# Side-chain substitutions in a minibinder against a YkgJ family cysteine cluster protein

A binder at this site has to cover exposed hydrocarbon while accommodating the charges beside it. The target, a YkgJ family cysteine cluster protein from Planctomycetota, presents a helix in which leucine and valine lie among glutamates, flanked by loops and short stretches of strand.

The target sequence, which may be one domain of the protein: MAKPWWKDGLPFKCTQCGHCCRIEGYVWVNQKEIDALALQLELTPEDFESKFVRQVGRRKSLIEKLNHECIFWEDGCTVYESRPTQCKTFPFWNQNLESLEEWLEVVEECPGSGTGVVYSAKEIDELRQGRGETNKS

The starting design, an 85-residue minibinder: SREGRAIARAALGREVSPLETEIARVFLDFYYREGRLPTAADLYRAAHREILGGGGSRRQRRILRKYVAIVWLAVHEEMLRLLAQ

The predicted pose of the binder on its target:
């Protein structure tokens, strides 16, 4: 069985650059994530959805500012504790891990990628499957 | 650089392009300067600065990422092998 090209782990450190909050595309949220965000902001899930969530086909996404930043980006994530899984597992997504070339694109765009704490292959495997979170000290 | 070309040829087992030679030179310069092997990110950042002047078109940067990945995978493994003797 061939080992992944990231078999020896990859370094990452959040530099608070906001790249994960300024990624082109959607910040997908499920109901559990909506409920957690609503709780943190002391809103009902219904009120949170009406104010901060939009339907995109069969899925829901957080809304964004006119400059395409996540609505919760204000020189840092204002809902950090309740970040959606997508944000908690950045940069270790399947698409970013397809090849070293793809990883280097992330490195170019996010200054914390490729520096900092080394995440083992096992840790990366969990993160790309949506379990765990980066940036736990 | 002759040293960069030599290590790249040895690691890849084939003749190498001028770009691959320059990337390998950047690898070795990093090693001598920092006293450690570069990560792939270290190599890309150094190569982007030194080869593209910290700029370059989207196409130029994509080509650089491709060849940094190729050279790093080969040369890093070769250096680990040599240093582990």
């Amino acid at each position: 069985m061939a080992k992944p090209w990231w078999k020896d782990g990859l370094p990452f450190k959040c530099t608070q650059c906001g790249h994960c909050c300024r990624i082109e595309g959607y910040v997908w949220v499920n109901q559990k994530e909506i409920d957690a965000l609503a709780l943190q902001l002391e809103l009902t899930p219904e009120d949170f959805e009406s104010k901060f969530v939009r339907q995109v086909g069969r899925r829901k996404s957080l809304i964004e500012k006119l400059n395409h930043e996540c609505i919760f980006w204000e020189d840092g994530c204002t809902v950090y504790e309740s970040r959606p899984t997508q944000c908690k597992t950045f940069p270790f997504w399947n698409q970013n891990l397809e090849s070293l070339e793809e990883w280097l694109e992330v490195v170019e765009e996010c200054p914390g990628s490729g520096t900092g704490v080394v995440y083992s292959a096992k840790e990366i495997d969990e993160l790309r499957q949506g379990r765990g979170e980066t940036n736990k000290s | 650089s002759r040293e960069g070309r030599a290590i790249a040829r040895a690691a890849l087992g084939r003749e190498v392009s001028p770009l691959e030679t320059e990337i390998a030179r950047v690898f070795l310069d990093f090693y001598y300067r920092e006293g450690r092997l570069p990560t792939a990110a270290d190599l890309y950042r150094a190569a982007h600065r030194e080869i593209l002047g910290g700029g370059g078109s989207r196409r130029q940067r994509r080509i650089l990422r491709k060849y940094v990945a190729i050279v790093w995978l080969a040369v890093h493994e070769e250096m680990l092998r040599l240093l582990a003797q």

All structures and effects on binding described here were computed by structure prediction, so they are plausible estimates and not measurements.

The starting binder met the target with its third and fourth helices. Its Ala40, Ala69, Trp72 and Leu73 gathered around target Leu100, while its Tyr44, Arg61 and Arg65 engaged target Glu108. Each round made one substitution in the current lead, the best design up to that point, and compared the result with it.

## 1. Alanine 69 to isoleucine

Changing alanine 69 to isoleucine made the modelled interaction much weaker. Ala69, on the binder's fourth helix, had rested against target Leu100, and the variant could not be placed reliably on the target. Isoleucine is also hydrophobic, but its larger, branched side chain probably did not fit the space. The starting design remained the lead.

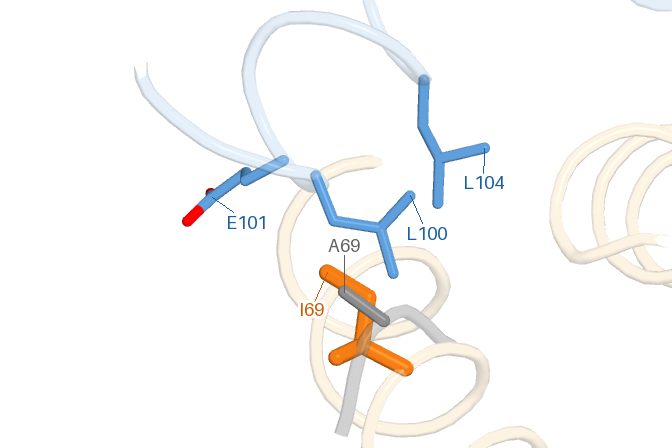
Alanine 69 to isoleucine, with the old side chain in gray, the new one in orange, and target Leu100, Glu101 and Leu104 in blue. In every panel, a dashed line is a polar contact in that particular model; a bond that most other predictions lack is treated as absent in the text.

## 2. Alanine 40 to proline

The substitution of alanine 40 to proline strengthened the modelled interaction and was carried forward. Both residues lay against target Leu100, and elsewhere binder Glu77 gained a salt bridge to target Lys7. Position 40 begins the third helix, where proline's ring is usually well tolerated and restricts the backbone. It may have steadied the helix or subtly adjusted how the binder sat.

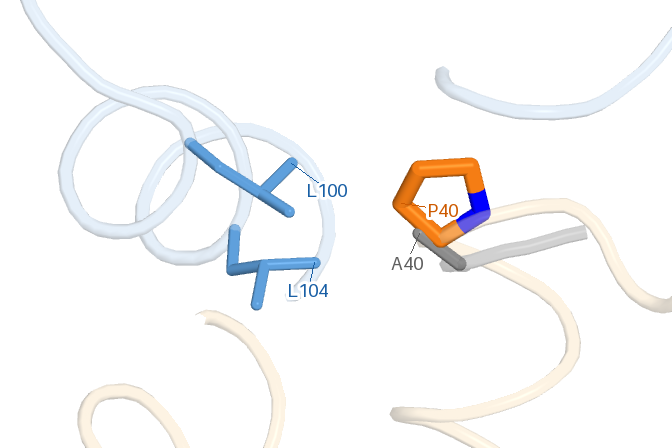
Alanine 40 to proline, beside target Leu100 and Leu104.

## 3. Arginine 65 to tryptophan

With arginine 65 changed to tryptophan, the modelled interaction became far weaker, and the lead was kept. From the fourth helix, Arg65 had lain across target Leu104 and Glu105 and formed a salt bridge with Glu108. The variant gave no dependable bound structure. A rigid, uncharged ring system cannot form that salt bridge and may also have crowded the target helix.

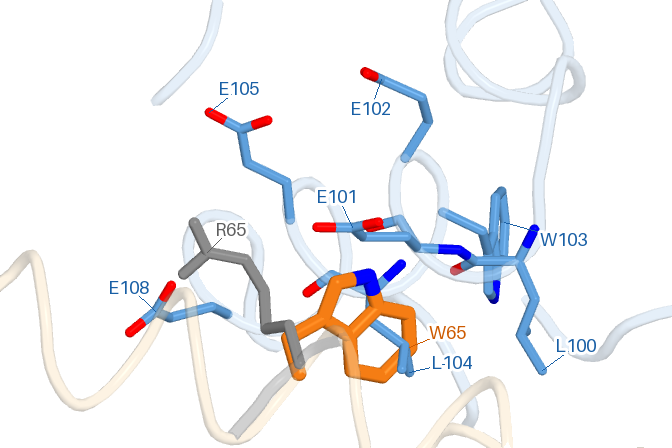
Arginine 65 to tryptophan, with the variant laid onto the earlier design's pose near target Leu104, Glu105 and Glu108.

## 4. Arginine 62 to methionine

The modelled interaction weakened on changing arginine 62 to methionine, so arginine stayed. Either side chain at this fourth-helix position only grazed target Glu101, and direct contacts did not explain the loss. One possibility is that arginine supplied a longer-range attraction to the acidic target helix.

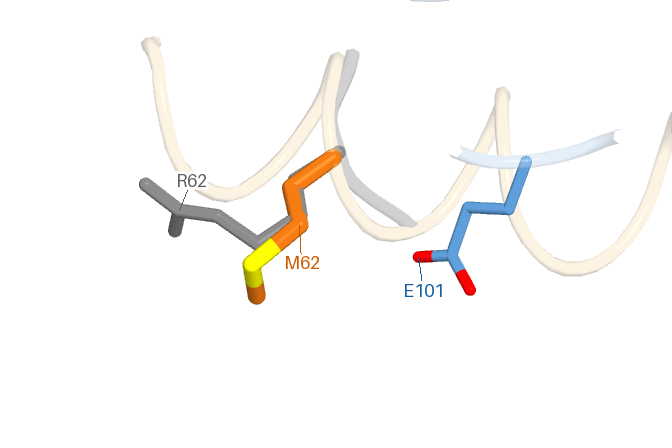
Arginine 62 to methionine, shown with target Glu101.

## 5. Arginine 65 to tyrosine

Changing arginine 65 to tyrosine greatly weakened the modelled interaction, and the variant was dropped. Where arginine had contacted target Leu104 and Glu105 and paired with Glu108, tyrosine left the binder's placement uncertain. Together with the tryptophan result, this suggested that a neutral aromatic ring, even one bearing a hydroxyl, was a poor replacement for a flexible, positively charged chain.

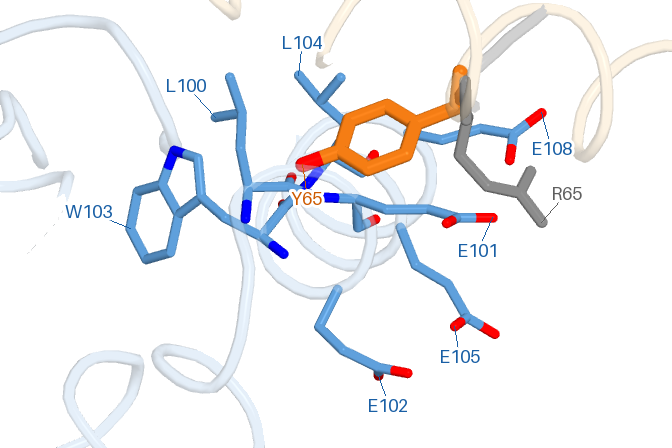
Arginine 65 to tyrosine, with the variant superimposed on the earlier design's pose by target Leu104, Glu105 and Glu108.

## 6. Arginine 45 to lysine

A weaker modelled interaction followed the change of arginine 45 to lysine, and the lead stood. In the current lead, Arg45 on the third helix donated hydrogen bonds to the backbone of target Val107 and Ser113. Lysine merely brushed those residues, along with Pro111 and Thr115. Because the charge was preserved, the loss in this design may have reflected the ability of arginine's broad guanidinium group to span separate backbone carbonyls.

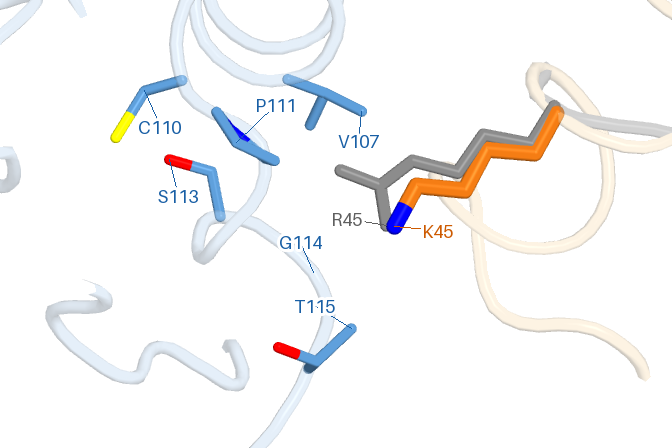
Arginine 45 to lysine, with target Val107, Pro111, Ser113 and Thr115.

## 7. Threonine 39 to phenylalanine

Changing threonine 39 to phenylalanine made the modelled interaction stronger. Thr39, in the loop before the third helix, had made no consistent contact with the target. Phenylalanine reached target Gly9, Pro11 and Val118, and the neighbouring binder Pro40 gained contact with target Leu10. The ring probably helped by covering a nonpolar patch that the short, polar threonine had left unused. This variant, carrying Phe39 and Pro40, became the current lead.

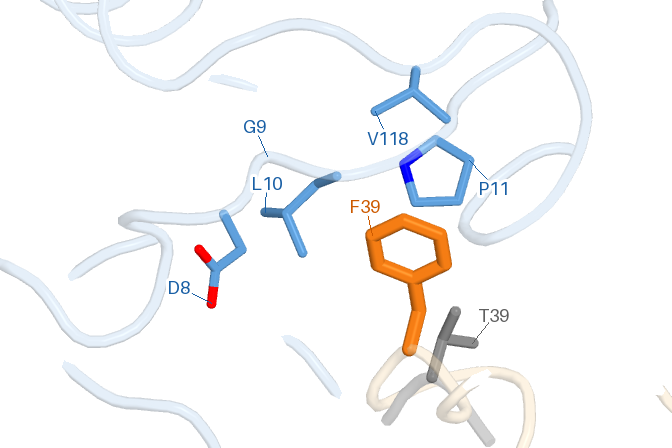
Threonine 39 to phenylalanine, with target Gly9, Leu10, Pro11 and Val118.

## 8. Isoleucine 70 to arginine

The substitution of isoleucine 70 to arginine left the modelled interaction about the same and was not retained. Neither residue at this fourth-helix position engaged the target steadily, although binder Ala41 lost its contact with target Gly114. Added positive charge seemed to offer little without a partner in reach.

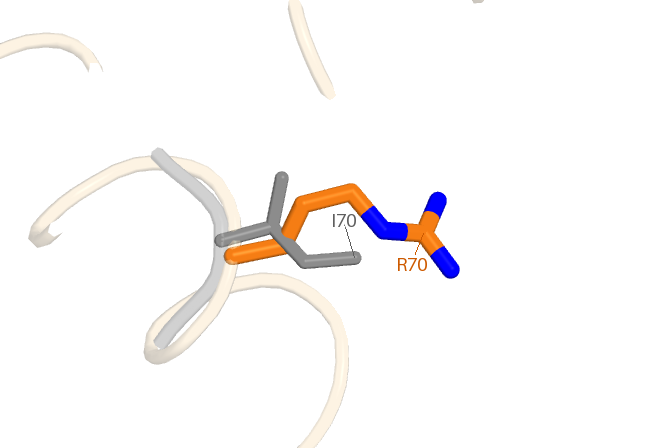
Isoleucine 70 to arginine, with no target residue near enough to be drawn.

## 9. Arginine 45 to lysine with Phe39 present

When arginine 45 was changed to lysine in the lead containing Phe39, the modelled interaction hardly moved, and arginine was kept. Hydrogen bonds to the backbone of target Val107, Pro111 and Ser113 gave way to glancing contacts with these residues and Thr115. The same substitution had been unfavourable in round 6. The added packing by Phe39 may have made the interface less dependent on position 45, though the contacts did not establish this.

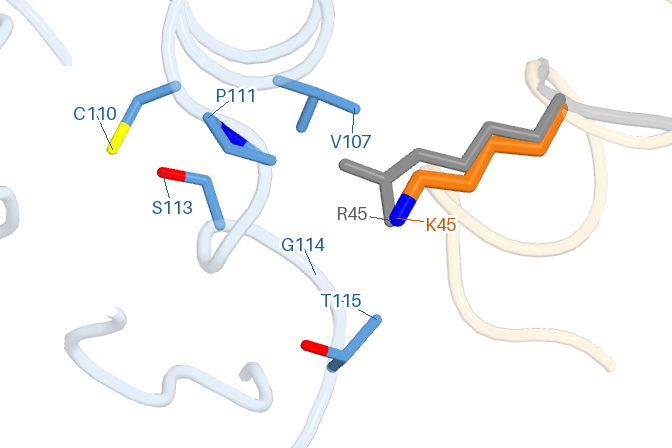
Arginine 45 to lysine, alongside target Val107, Pro111, Ser113 and Thr115.

## 10. Aspartate 42 to tyrosine

Changing aspartate 42 to tyrosine had no clear effect on the modelled interaction, so the lead was unchanged. Asp42 on the third helix had only skimmed target Gly114, and tyrosine found no lasting contact. Elsewhere, binder Arg45 gained a hydrogen bond to the backbone of target Cys110, binder Pro40 lost contact with target Leu10, and binder Glu77 was no longer close to target Asp8. These shifts may have offset one another.

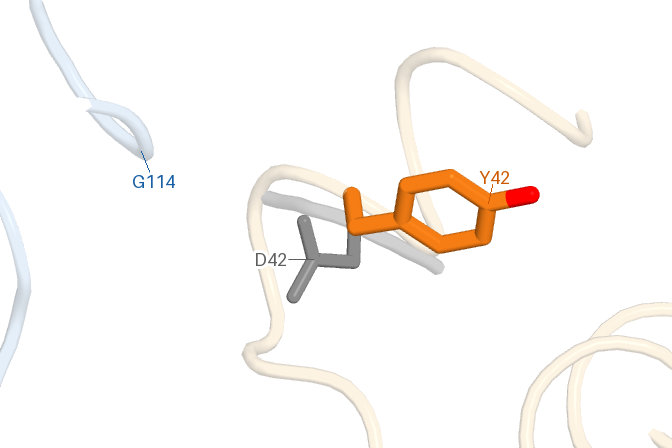
Aspartate 42 to tyrosine, shown with target Gly114.

## 11. Arginine 61 to glutamate

The modelled interaction became weaker after arginine 61 was changed to glutamate, and the substitution was discarded. Arg61 on the fourth helix had formed a salt bridge with target Glu108. Glutamate still touched that residue but placed negative charge beside it, and binder Arg45 also lost its hydrogen bond to target Val107. Turning an attraction into a repulsion was the likely cause.

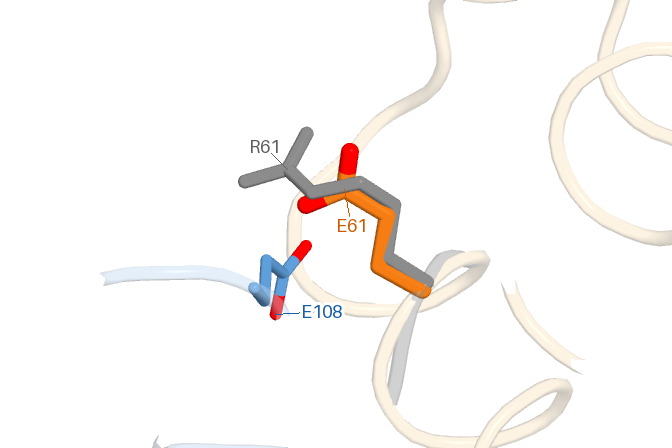
Arginine 61 to glutamate, next to target Glu108.

## 12. Glutamate 77 to aspartate

Shortening glutamate 77 to aspartate left the modelled interaction essentially level, and glutamate stayed. Both acids formed a salt bridge from the fourth helix to target Lys7. Aspartate also avoided the close approach to the like-charged target Asp8, but the lack of a gain suggested that this repulsion was minor.

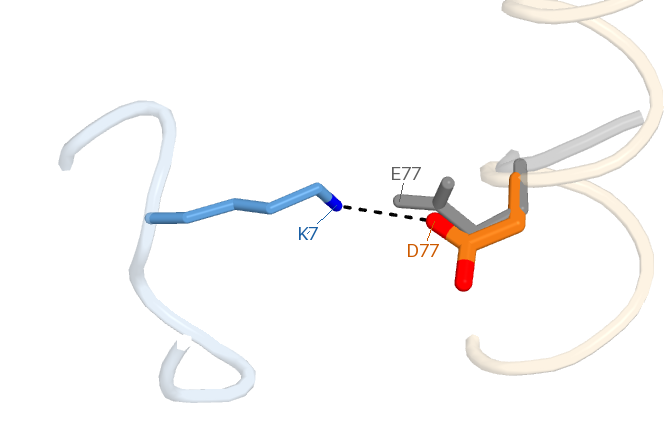
Glutamate 77 to aspartate, with target Lys7.

## 13. Arginine 45 to glutamine

Little changed in the modelled interaction on going from arginine 45 to glutamine, and the lead was retained. Glutamine rested against target Val107 but made none of arginine's hydrogen bonds to the backbone of Val107, Pro111 and Ser113. In this lead, the positive charge at position 45 appeared to be dispensable as well.

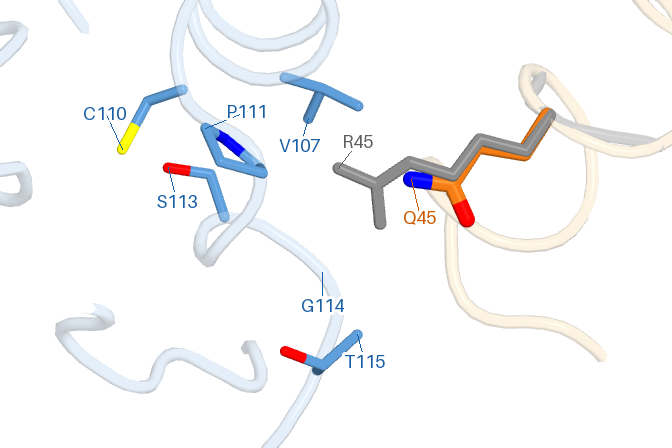
Arginine 45 to glutamine, near target Val107, Pro111 and Ser113.

## 14. Arginine 45 to serine

Changing arginine 45 to serine gave a modelled interaction of similar strength and did not displace the lead. The small serine gave up the hydrogen bonds to the target backbone and made no stable contact in their place. With lysine and glutamine also tolerated, the rest of the interface seemed able to hold without this side chain once Phe39 was present.

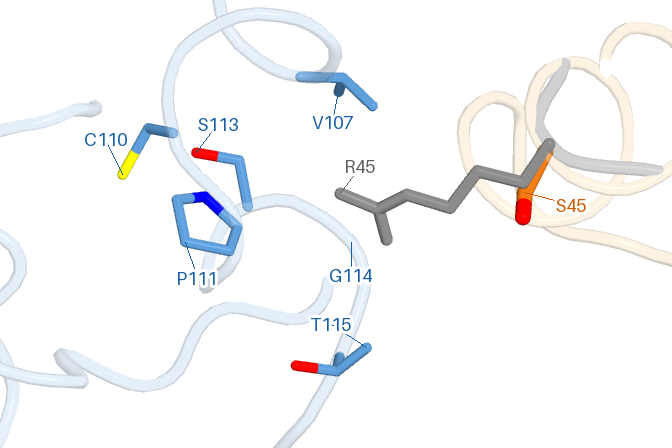
Arginine 45 to serine, shown with target Val107, Pro111 and Ser113.

## 15. Arginine 65 to lysine

The modelled interaction held steady when arginine 65 was changed to lysine, and arginine was kept. Lysine preserved the packing against target Leu104 and Glu105 and the salt bridge to Glu108, and added a salt bridge to Glu105. Meanwhile, binder Tyr44 stopped packing against target Glu108, and binder Glu77 was no longer near target Asp8. Set against the aromatic variants, this result implied that position 65 called for a long, flexible, positively charged side chain.

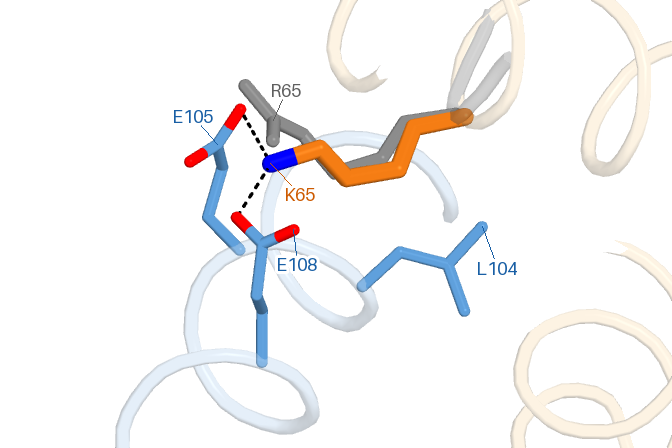
Arginine 65 to lysine, beside target Leu104, Glu105 and Glu108.

## 16. Proline 40 to methionine

Changing proline 40 to methionine left the modelled interaction far weaker, so proline remained. Pro40 had touched target Leu10 and Leu100, whereas no convincing complex emerged with methionine. Since alanine had also been accommodated here, the loss of proline's rigidity was unlikely to be the whole explanation. Methionine was probably too long for the space.

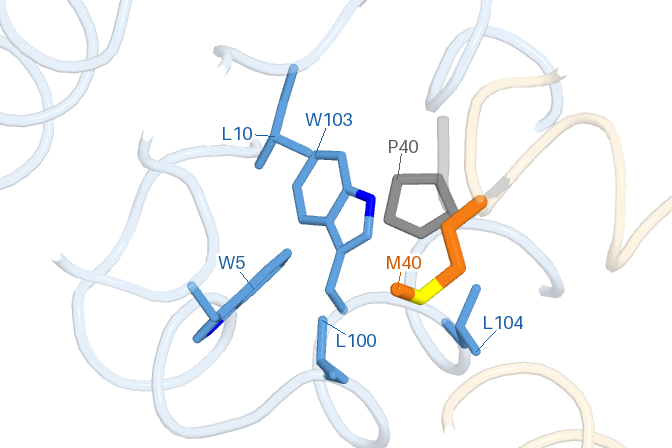
Proline 40 to methionine, among target Trp5, Leu10, Leu100, Trp103 and Leu104.

## 17. Tyrosine 44 to tryptophan

The substitution of tyrosine 44 to tryptophan made no appreciable difference to the modelled interaction and was not adopted. Both rings reached from the third helix to target Leu104 and Glu108, but tryptophan lacked tyrosine's hydrogen bond to Glu108. Binder Arg45 also lost its hydrogen bond to target Val107, and binder Arg61 its packing against target Glu108. Aromatic coverage may have mattered more here than the hydroxyl.

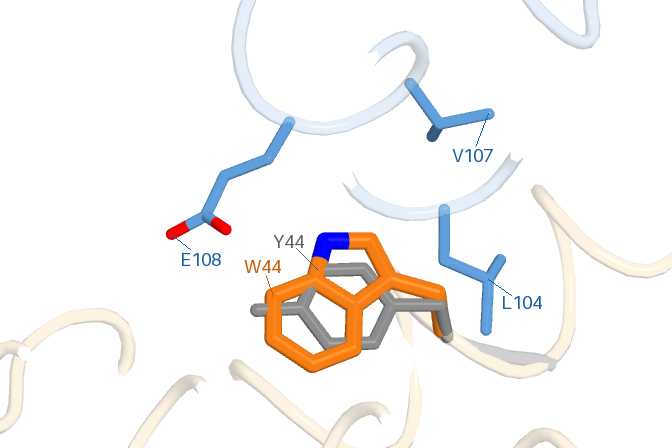
Tyrosine 44 to tryptophan, with target Leu104, Val107 and Glu108.

## The resulting design and what the target asks of a binder

The best design overall was the lead from round 7, combining alanine 40 to proline with threonine 39 to phenylalanine. Its modelled interaction was much stronger than that of the starting design, and its interface was predicted with confidence.

Its sequence: SREGRAIARAALGREVSPLETEIARVFLDFYYREGRLPFPADLYRAAHREILGGGGSRRQRRILRKYVAIVWLAVHEEMLRLLAQ

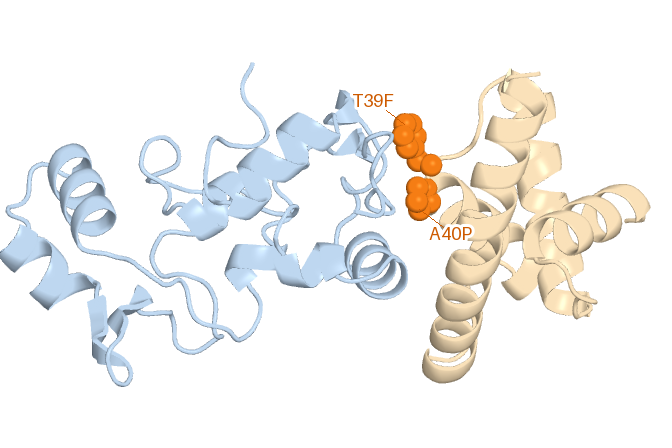
The whole final complex, with the target in pale blue, the binder in pale orange, and the side chains that differ from the start as orange spheres.

The predictions favoured a binder that fitted closely over the target's nonpolar surface. Target Leu100 was covered by binder Pro40, Ala69, Trp72 and Leu73, target Leu104 by binder Tyr44, Arg65 and Val68, and target Val107 by binder Ala41, although positions 41, 68, 72 and 73 were never varied. The preferred side chains were compact at 40 and 69, with proline best at 40. Phenylalanine at 39 extended the interface to target Gly9, Pro11 and Val118, and either tyrosine or tryptophan served at 44.

Facing the target's glutamates, especially Glu108, the predictions favoured positive charge: arginine at binder positions 61 and 62, and arginine or lysine at 65. Either acid at 77 paired with target Lys7. Position 45 was permissive with Phe39 present, and the substitutions tried at 42 and 70 brought no benefit. The changes to avoid, by these predictions, were added bulk at 40 or 69, an aromatic ring at 65, loss of charge at 62, and an acid at 61 opposite target Glu108.